The target is a CHAD domain-containing protein from an Actinomycetota bacterium, and the chain used here may be just one domain of it.

Target sequence: MSGLRLDTPSPAWHRARIKAKRARYAVEAVSPIFGPAAAAFGRALADVTEVLGSHQDTYIAQHLLLELSEKSDGPTAFMLGRLYAYEVDREMDYRDEFVKLWPKVRKAAKHSGLV

The site is a mostly helical surface, plus a bit of loop at the target's C-terminus. The binder is a helical miniprotein of 64 residues.

Starting binder: PSEYAKKSPGYTPEQRQGLKELIQKIVKSKNAEKKLKKLLEGVKKLPKLYFFILDVIEEVLASQ

Modelled complex:
């Protein structure tokens, strides 16, 4: 499923988001057929998909802030840099949240009846 | 008798019928091809379920 660590580069995090979205769609679609344990796996996938989406939003914000700062005067660029640092902190918070969630997702998958 | 291959080992007839009904709904919906591809991509790491879904897709499409 996922080998993501806190220091894993962003491209792998973004690929994991795509995979989580696809797994969520499929599991949610079939879960009415396979019962409540499969539905619980779908909910676990929804939770991790939302965390990975929030993580990507911080990455997008960081790049936008950097691009804007390159086109700004000194005082404006300084403020944008402070906002950039805030988004970096949020990115790490979401990575930590994913690491805490992932064991629960693996457990839900194991018990889902879909493996 | 050996000409019949097992299509859904480890799944109940009720599960097969439920999946058939799901696939029939998708086939009749807007963007059916994209939805079927997305479904298969989502379960590609669950091989038994992946091939079960493929088998049912083939059955539904063949029956029109």
């Amino acid at each position: 499923m996922s080998g993501l660590r806190l220091d894993t580069p962003s491209p792998a995090w973004h690929r994991a988001r795509i995979k989580a979205k696809r797994a969520r769609y499929a599991v949610e679609a079939v879960s009415p057929i396979f019962g409540p344990a499969a539905a619980a796996f779908g909910r676990a996938l929804a939770d991790v998909t939302e965390v990975l989406g929030s993580h990507q939003d911080t990455y997008i914000a960081q790049h936008l802030l950097l691009e804007l700062s390159e086109k700004s005067d000194g005082p404006t660029a300084f403020m944008l840099g402070r906002l950039y640092a805030y988004e970096v902190d949020r990115e790490m918070d979401y990575r930590d949240e994913f690491v805490k969630l992932w064991p629960k997702v693996r457990k839900a998958a194991k018990h889902s009846g879909l493996v | 008798p050996s000409e019949y291959a097992k299509k859904s080992p480890g799944y109940t007839p009720e599960q097969r019928q439920g999946l058939k009904e799901l696939i029939q709904k998708i086939v009749k919906s807007k963007n059916a091809e994209k939805k079927l591809k997305k479904l298969l991509e989502g379960v590609k790491k669950l091989p038994k379920l992946y091939f079960f879904i493929l088998d049912v897709i083939e059955e539904v499409l063949a029956s029109q």

One end of the site is polar, around the target's Arg22 and Tyr25. From there it runs past Ala26 and Ala29 to the hydrophobic Ile33 and Phe34, with Leu114 and Val115 in the nearby loop.

All structures here are predictions, and every binding outcome is computed from their interfaces rather than measured. Each variant is compared with its parent, the best design up to that point.

## Variant 1: positions 35 and 42

This variant has tryptophan in place of Lys35 and methionine in place of Gly42, both in the binder's third helix. Lys35 only grazes the target's Tyr25, while Gly42 lightly brushes its Arg22, Ala23 and Ala26.

Computed binding goes down, and the starting design remains the parent. The variant has no reliable docked structure, so there are no new contacts to read. Added bulk may crowd the target helix, but either replacement could be responsible.

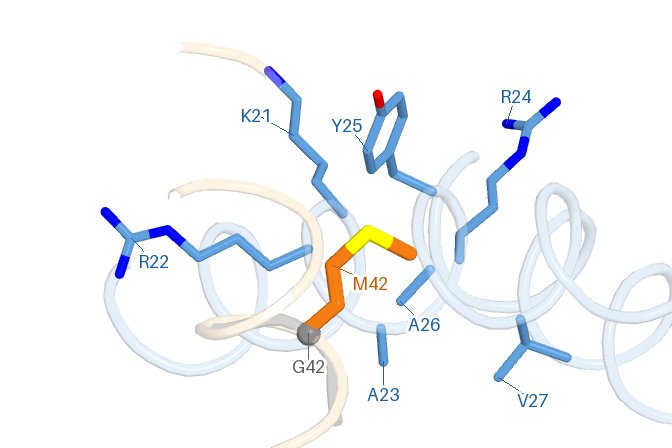
Methionine in place of Gly42, overlaid on the parent's pose near target Arg22, Ala23 and Ala26, with the old residue gray, the new one orange and the target blue. In every panel, a dashed line is a polar contact in that particular model; the discussion ignores those that don't recur across predictions.

## Variant 2: position 22

Next is valine in place of Leu22, a residue of the binder's second helix that rests against the target's Ala29 and Ile33.

The variant ranks lower and is dropped. Its placement on the target is uncertain. Valine is just as nonpolar in character, but it is shorter and less comfortable in a helix, so leucine's reach may be needed to meet a side chain as small as Ala29.

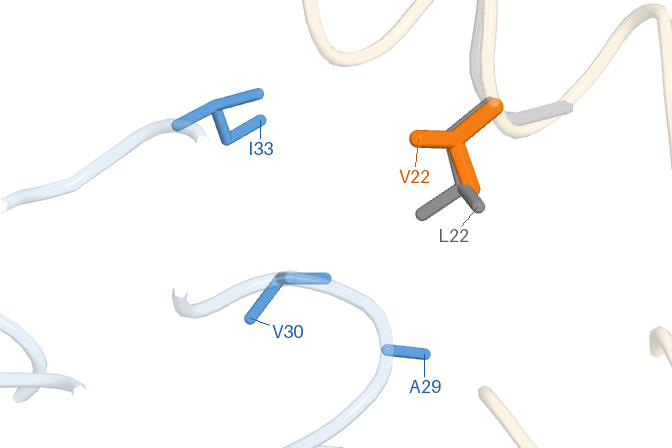
Valine in place of Leu22, with target Ala29, Val30 and Ile33.

## Variant 3: position 19

Here the binder gets methionine in place of Leu19, also in the second helix. The leucine contacts the target's Ile33.

This is predicted to improve binding greatly, and the variant becomes the parent. Met19 keeps Ile33 and also reaches the target's Val30 and Phe34. The likely reason is shape: a long, unbranched, flexible side chain can settle among hydrophobic neighbors that forked leucine does not reach.

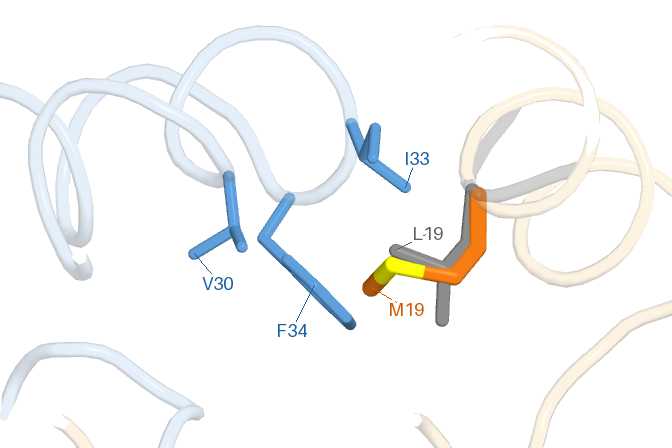
Methionine in place of Leu19, with target Val30, Ile33 and Phe34.

## Variant 4: positions 42 and 46

Alanine in place of Gly42 comes together with asparagine in place of Leu46. The glycine skims the target helix around Ala23, and the leucine, in the loop after the binder's third helix, lies against the target's Leu114 and Val115.

The pair ranks far worse and is not kept. No dependable pose emerges. A polar amide is probably a poor partner for those aliphatic residues, though the added methyl at position 42 could also contribute.

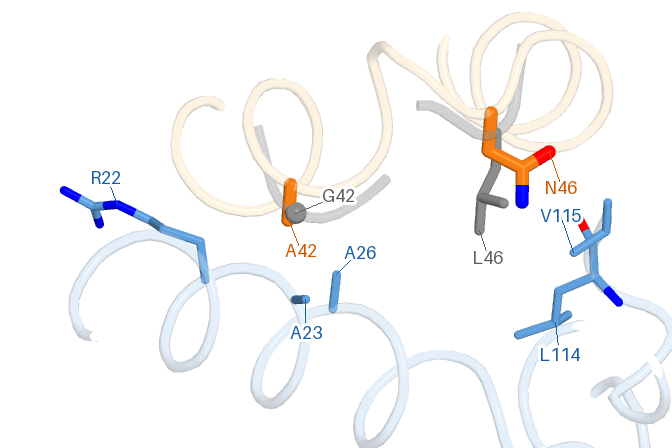
Asparagine in place of Leu46 and alanine in place of Gly42, overlaid on the parent's pose near target Arg22, Ala23, Ala26, Leu114 and Val115.

## Variant 5: position 52

The replacement is tryptophan in place of Phe52, in the binder's fourth helix. The phenylalanine sits against the target's Phe34.

Computed binding falls sharply, so Phe52 stays. The complex is no longer predicted with confidence. Tryptophan is still aromatic, but its larger ring system and polar NH may not suit a spot that a plain phenyl ring fills.

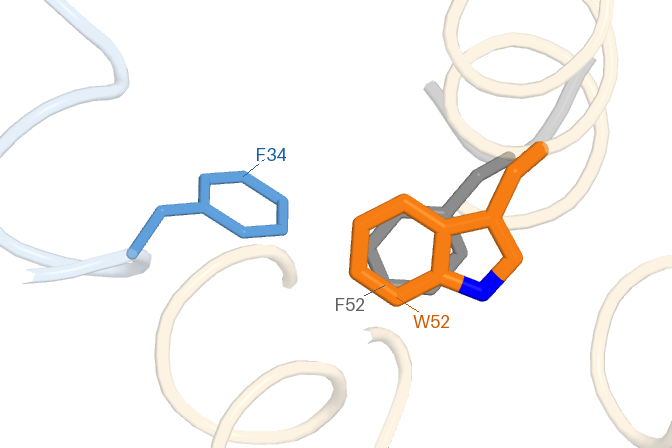
Tryptophan in place of Phe52, with target Phe34.

## Variant 6: positions 46 and 49

This one has valine in place of both Leu46 and Leu49. Binder Leu46 meets the target's Leu114 and Val115, while Leu49, in the fourth helix, bridges its Phe34 and Leu114.

It ranks much lower, and both leucines are retained. With no trustworthy pose, the two effects cannot be separated. Shortening both side chains plausibly leaves a gap against the target's loop, which would mean that being hydrophobic is not sufficient here.

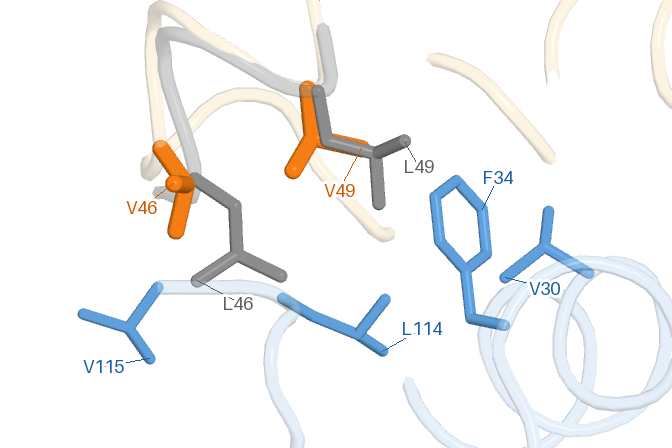
Valine in place of Leu46 and Leu49, overlaid on the parent's pose near target Val30, Phe34, Leu114 and Val115.

## Variant 7: positions 42 and 52

Serine in place of Gly42 is paired with tyrosine in place of Phe52. The glycine makes only glancing contact with the target's Arg22, Ala23 and Ala26, and the phenylalanine touches its Phe34.

Together they are predicted to impair binding severely, and the parent is unchanged. The docking is unreliable. Each replacement brings a hydroxyl toward a largely nonpolar surface, where it may find no hydrogen-bond partner, but this variant alone cannot say which matters.

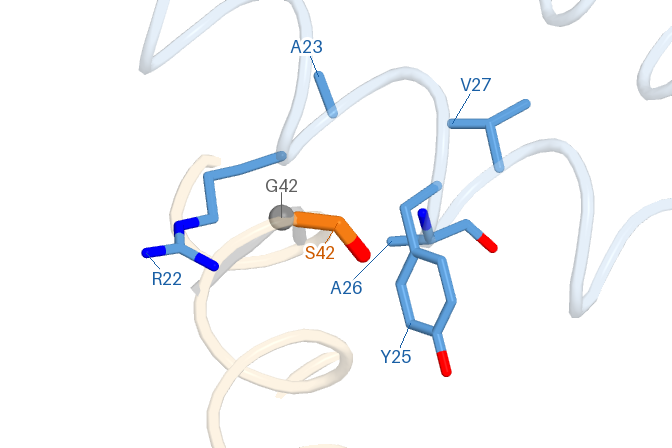
Serine in place of Gly42, overlaid on the parent's pose near target Arg22, Ala23, Tyr25, Ala26 and Val27.

## Variant 8: position 46

Now the only change is lysine in place of Leu46, the binder loop residue beside the target's Leu114 and Val115.

The result ranks far worse and is set aside. It gives no convincing complex. Lysine has a long aliphatic stem, but its charged tip is costly to take out of water, which suggests this patch needs a side chain that is nonpolar all the way out.

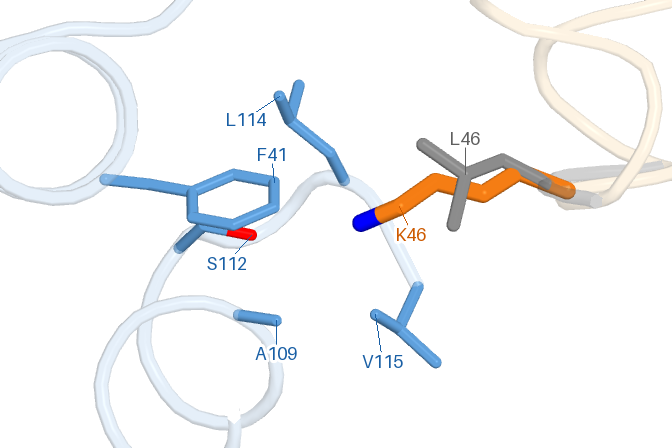
Lysine in place of Leu46, overlaid on the parent's pose near target Phe41, Leu114 and Val115.

## Variant 9: position 39

In the binder's third helix, this variant puts arginine in place of Leu39, which covers the target's Ala26.

Computed binding goes down a long way, so the leucine is kept. The binder's position becomes uncertain. Alanine offers a charged group nothing to pair with, and the arginine may also be repelled by the target's Arg22, one helical turn from Ala26.

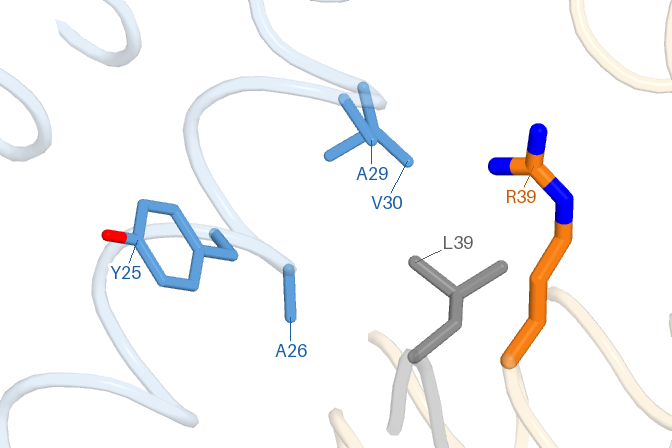
Arginine in place of Leu39, with target Tyr25, Ala26, Ala29 and Val30.

## Variant 10: positions 15 and 19

The binder's second helix gets glutamate in place of Gln15 and phenylalanine in place of Met19. Both old residues touch the target's Ile33 and Phe34, and the methionine also touches Val30.

This combination ranks much worse and goes no further. There is no reliable structure to inspect. Glutamate puts a charge beside a hydrophobic patch, and a rigid ring may not fit where methionine bends, so either could explain the loss.

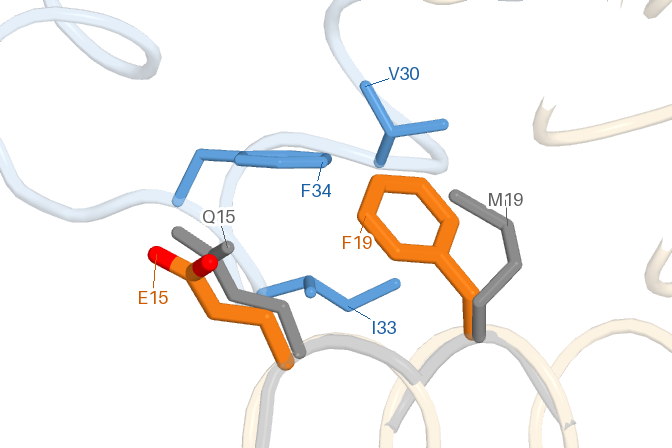
Phenylalanine in place of Met19 and glutamate in place of Gln15, overlaid on the parent's pose near target Val30, Ile33 and Phe34.

## Variant 11: position 52

Tyrosine in place of Phe52 now appears by itself. The binder's original ring leans on the target's Phe34.

The variant ranks far lower, leaving the parent as it is. Again the pose is uncertain. The hydroxyl alone is enough to do the damage, so variant 7 says little about serine at position 42. Taken with the tryptophan result, this suggests a snug, nonpolar space with no room for a larger or more polar ring.

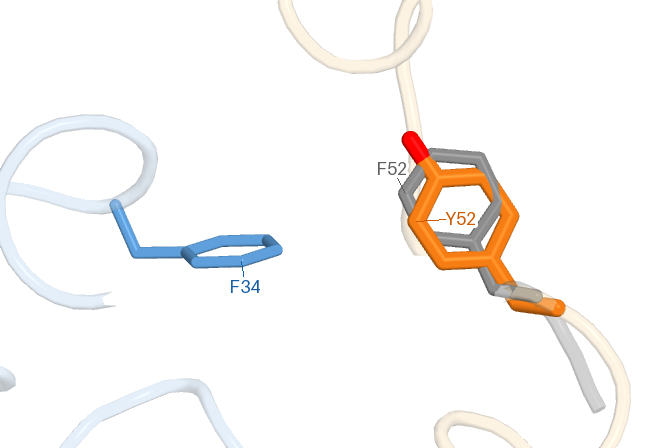
Tyrosine in place of Phe52, overlaid on the parent's pose near target Phe34.

## Variant 12: position 51

One residue earlier in the fourth helix, the change is tyrosine in place of Phe51. This phenylalanine has no consistent contact with the target.

Computed binding goes up, and this becomes the new parent. Tyr51 has no consistent target contact either, so the interface does not explain the gain. An effect on the binder's own fold or surface is possible. The same substitution can evidently have opposite results at neighboring positions.

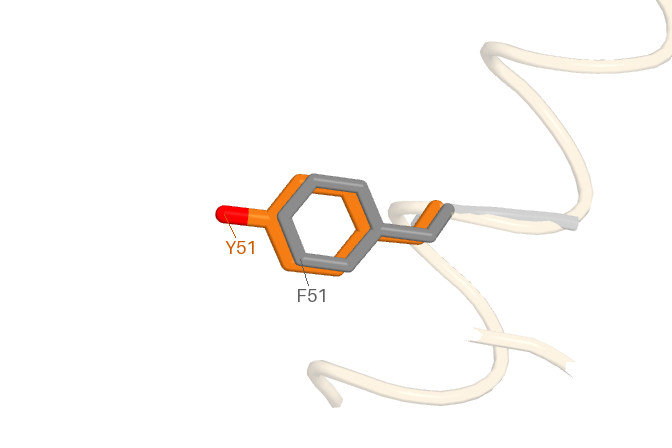
Tyrosine in place of Phe51, with no target residue near enough to show.

## Variant 13: position 19

This variant has leucine in place of Met19, restoring the starting residue in a binder that now carries Tyr51. The methionine spans the target's Val30, Ile33 and Phe34.

The reversal is predicted to impair binding strongly, and Met19 is retained. Leucine holds on to Ile33 but loses Val30 and Phe34. That mirrors variant 3 and supports the idea that methionine's wider coverage of the patch is what counts.

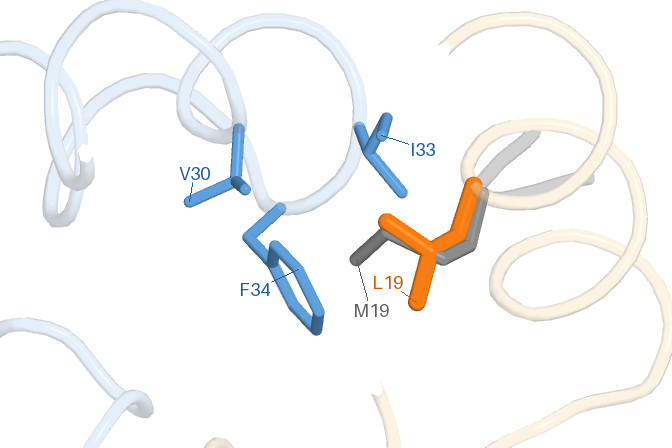
Leucine in place of Met19, with target Val30, Ile33 and Phe34.

## Variant 14: positions 46 and 47

Phenylalanine in place of Leu46 is combined with glutamate in place of Pro47. The leucine contacts the target's Leu114 and Val115, while the proline, at the start of the binder's fourth helix, makes no lasting target contact.

The variant ranks higher, and both replacements are carried forward. Phe46 keeps Val115, gives up Leu114 and picks up the target's Phe41, while Glu47 stays off the interface. An aromatic contact is an appealing explanation, and it fits the poor showing of the variants with smaller, polar or charged residues at 46. Still, glutamate could help by changing the start of the helix, and neither replacement is tested alone.

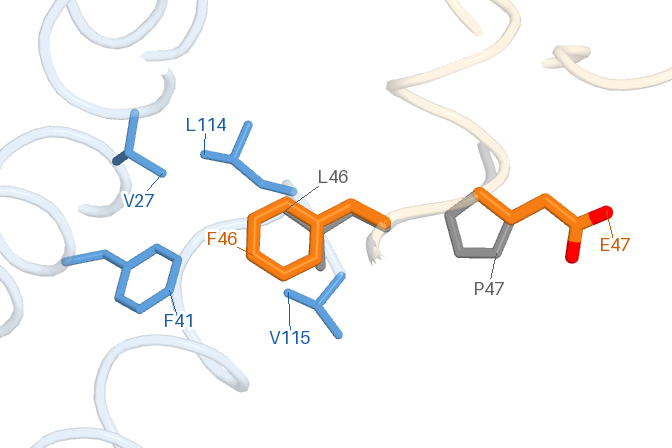
Phenylalanine in place of Leu46 and glutamate in place of Pro47, with target Val27, Phe41, Leu114 and Val115.

## Variant 15: position 44

Here it is glutamate in place of Lys44, a binder loop residue with no regular partner on the target.

Computed binding is essentially unchanged, and the parent keeps its lysine. The glutamate does not engage the target either. The side chain probably faces solvent, where even a reversed charge matters little.

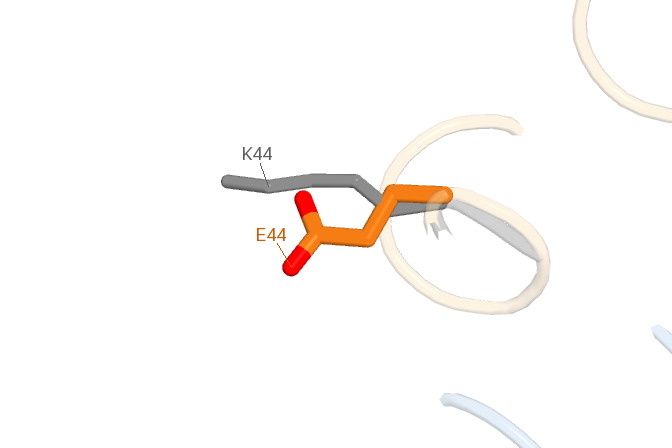
Glutamate in place of Lys44, with no target residue within drawing range.

## Variant 16: position 49

This variant carries glutamate in place of Leu49, the binder residue that lies against the target's Phe34 and Leu114.

It ranks far worse and is discarded. No well-defined complex is predicted. The replacement likely both removes hydrophobic packing and pushes a carboxylate against nonpolar side chains that cannot compensate for its lost water.

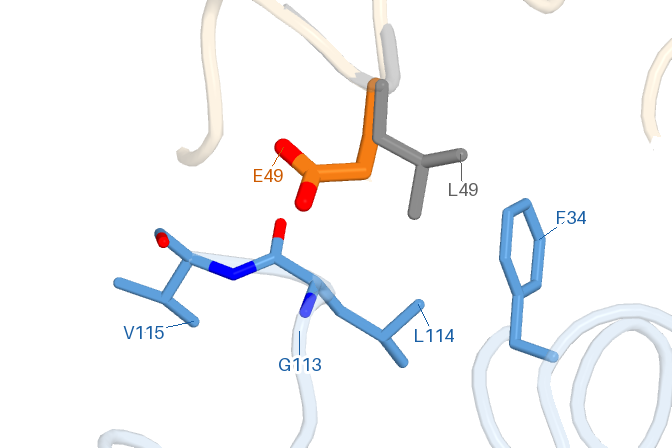
Glutamate in place of Leu49, overlaid on the parent's pose near target Phe34, Gly113, Leu114 and Val115.

## Variant 17: position 38

The third helix gets tyrosine in place of Lys38. The binder's lysine lies against the target's Tyr25.

A large drop in computed binding follows, so Lys38 stays. The pose is too uncertain to show why. A flexible lysine can lay its stem along an aromatic ring while keeping its charge in water, and a stiff second ring may be unable to take up that position.

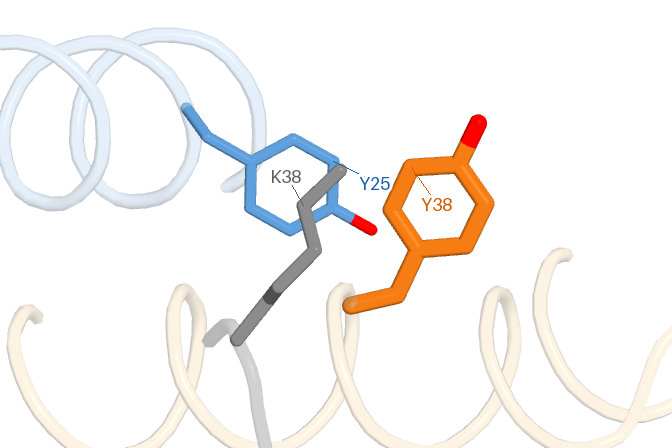
Tyrosine in place of Lys38, overlaid on the parent's pose near target Tyr25.

## Variant 18: position 42

The change is tryptophan in place of Gly42, with nothing else altered. The binder's glycine just brushes the target's Arg22, Ala23 and Ala26.

This ranks much lower and is not adopted. The binder again lacks a reliable placement. The light contact at glycine probably reflects two helices passing close together, with little space to fill. Methionine, alanine and serine here also occur in lower-ranking variants, but always with a second replacement, so only tryptophan is clearly implicated.

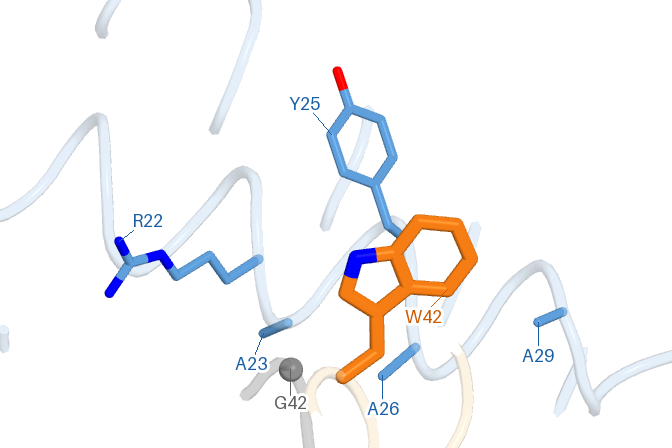
Tryptophan in place of Gly42, with target Arg22, Ala23, Tyr25, Ala26 and Ala29.

## The resulting design

The best design overall is variant 14, which differs from the start by Met19, Phe46, Glu47 and Tyr51. It ranks far better than the starting binder, and its interface is predicted with confidence.

Final binder: PSEYAKKSPGYTPEQRQGMKELIQKIVKSKNAEKKLKKLLEGVKKFEKLYYFILDVIEEVLASQ

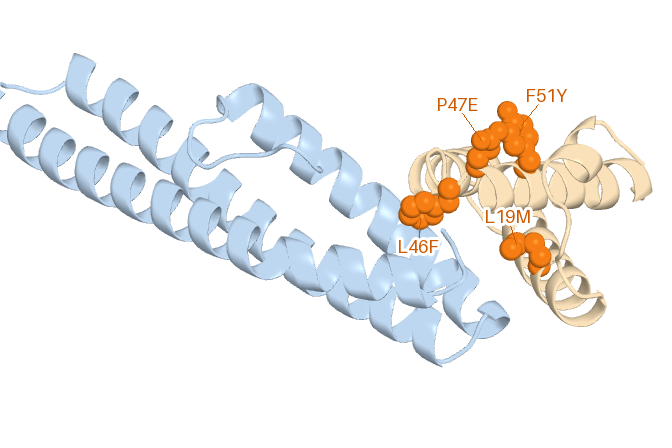
The final complex, with the target pale blue, the binder pale orange and the side chains that differ from the start as orange spheres.

## What this target wants

The predictions favor close-fitting hydrophobic cover of the target's Val30, Ile33 and Phe34. On the binder, that means flexible methionine at 19, leucine rather than valine at 22, and plain phenylalanine at 52, with Tyr11 and Gln15 also touching the patch. Toward the target's Phe41, Leu114 and Val115, they favor substantial nonpolar side chains: leucine at 49 and phenylalanine at 46, the latter seen only alongside Glu47. Tyrosine is preferred at 51, for reasons the contacts do not reveal.

Along the binder's third helix, the predictions favor keeping Lys38 on the target's Tyr25, Leu39 on its Ala26, and glycine at the close approach at 42. Binder Glu41 forms a modelled salt bridge with target Arg22, and binder Lys45 sits near the like-charged target Lys19, but neither position is varied here.

The changes to avoid, going by these predictions, are charges at binder positions 39, 46 and 49, shortened side chains on the hydrophobic face, and larger rings at 38, 42 and 52.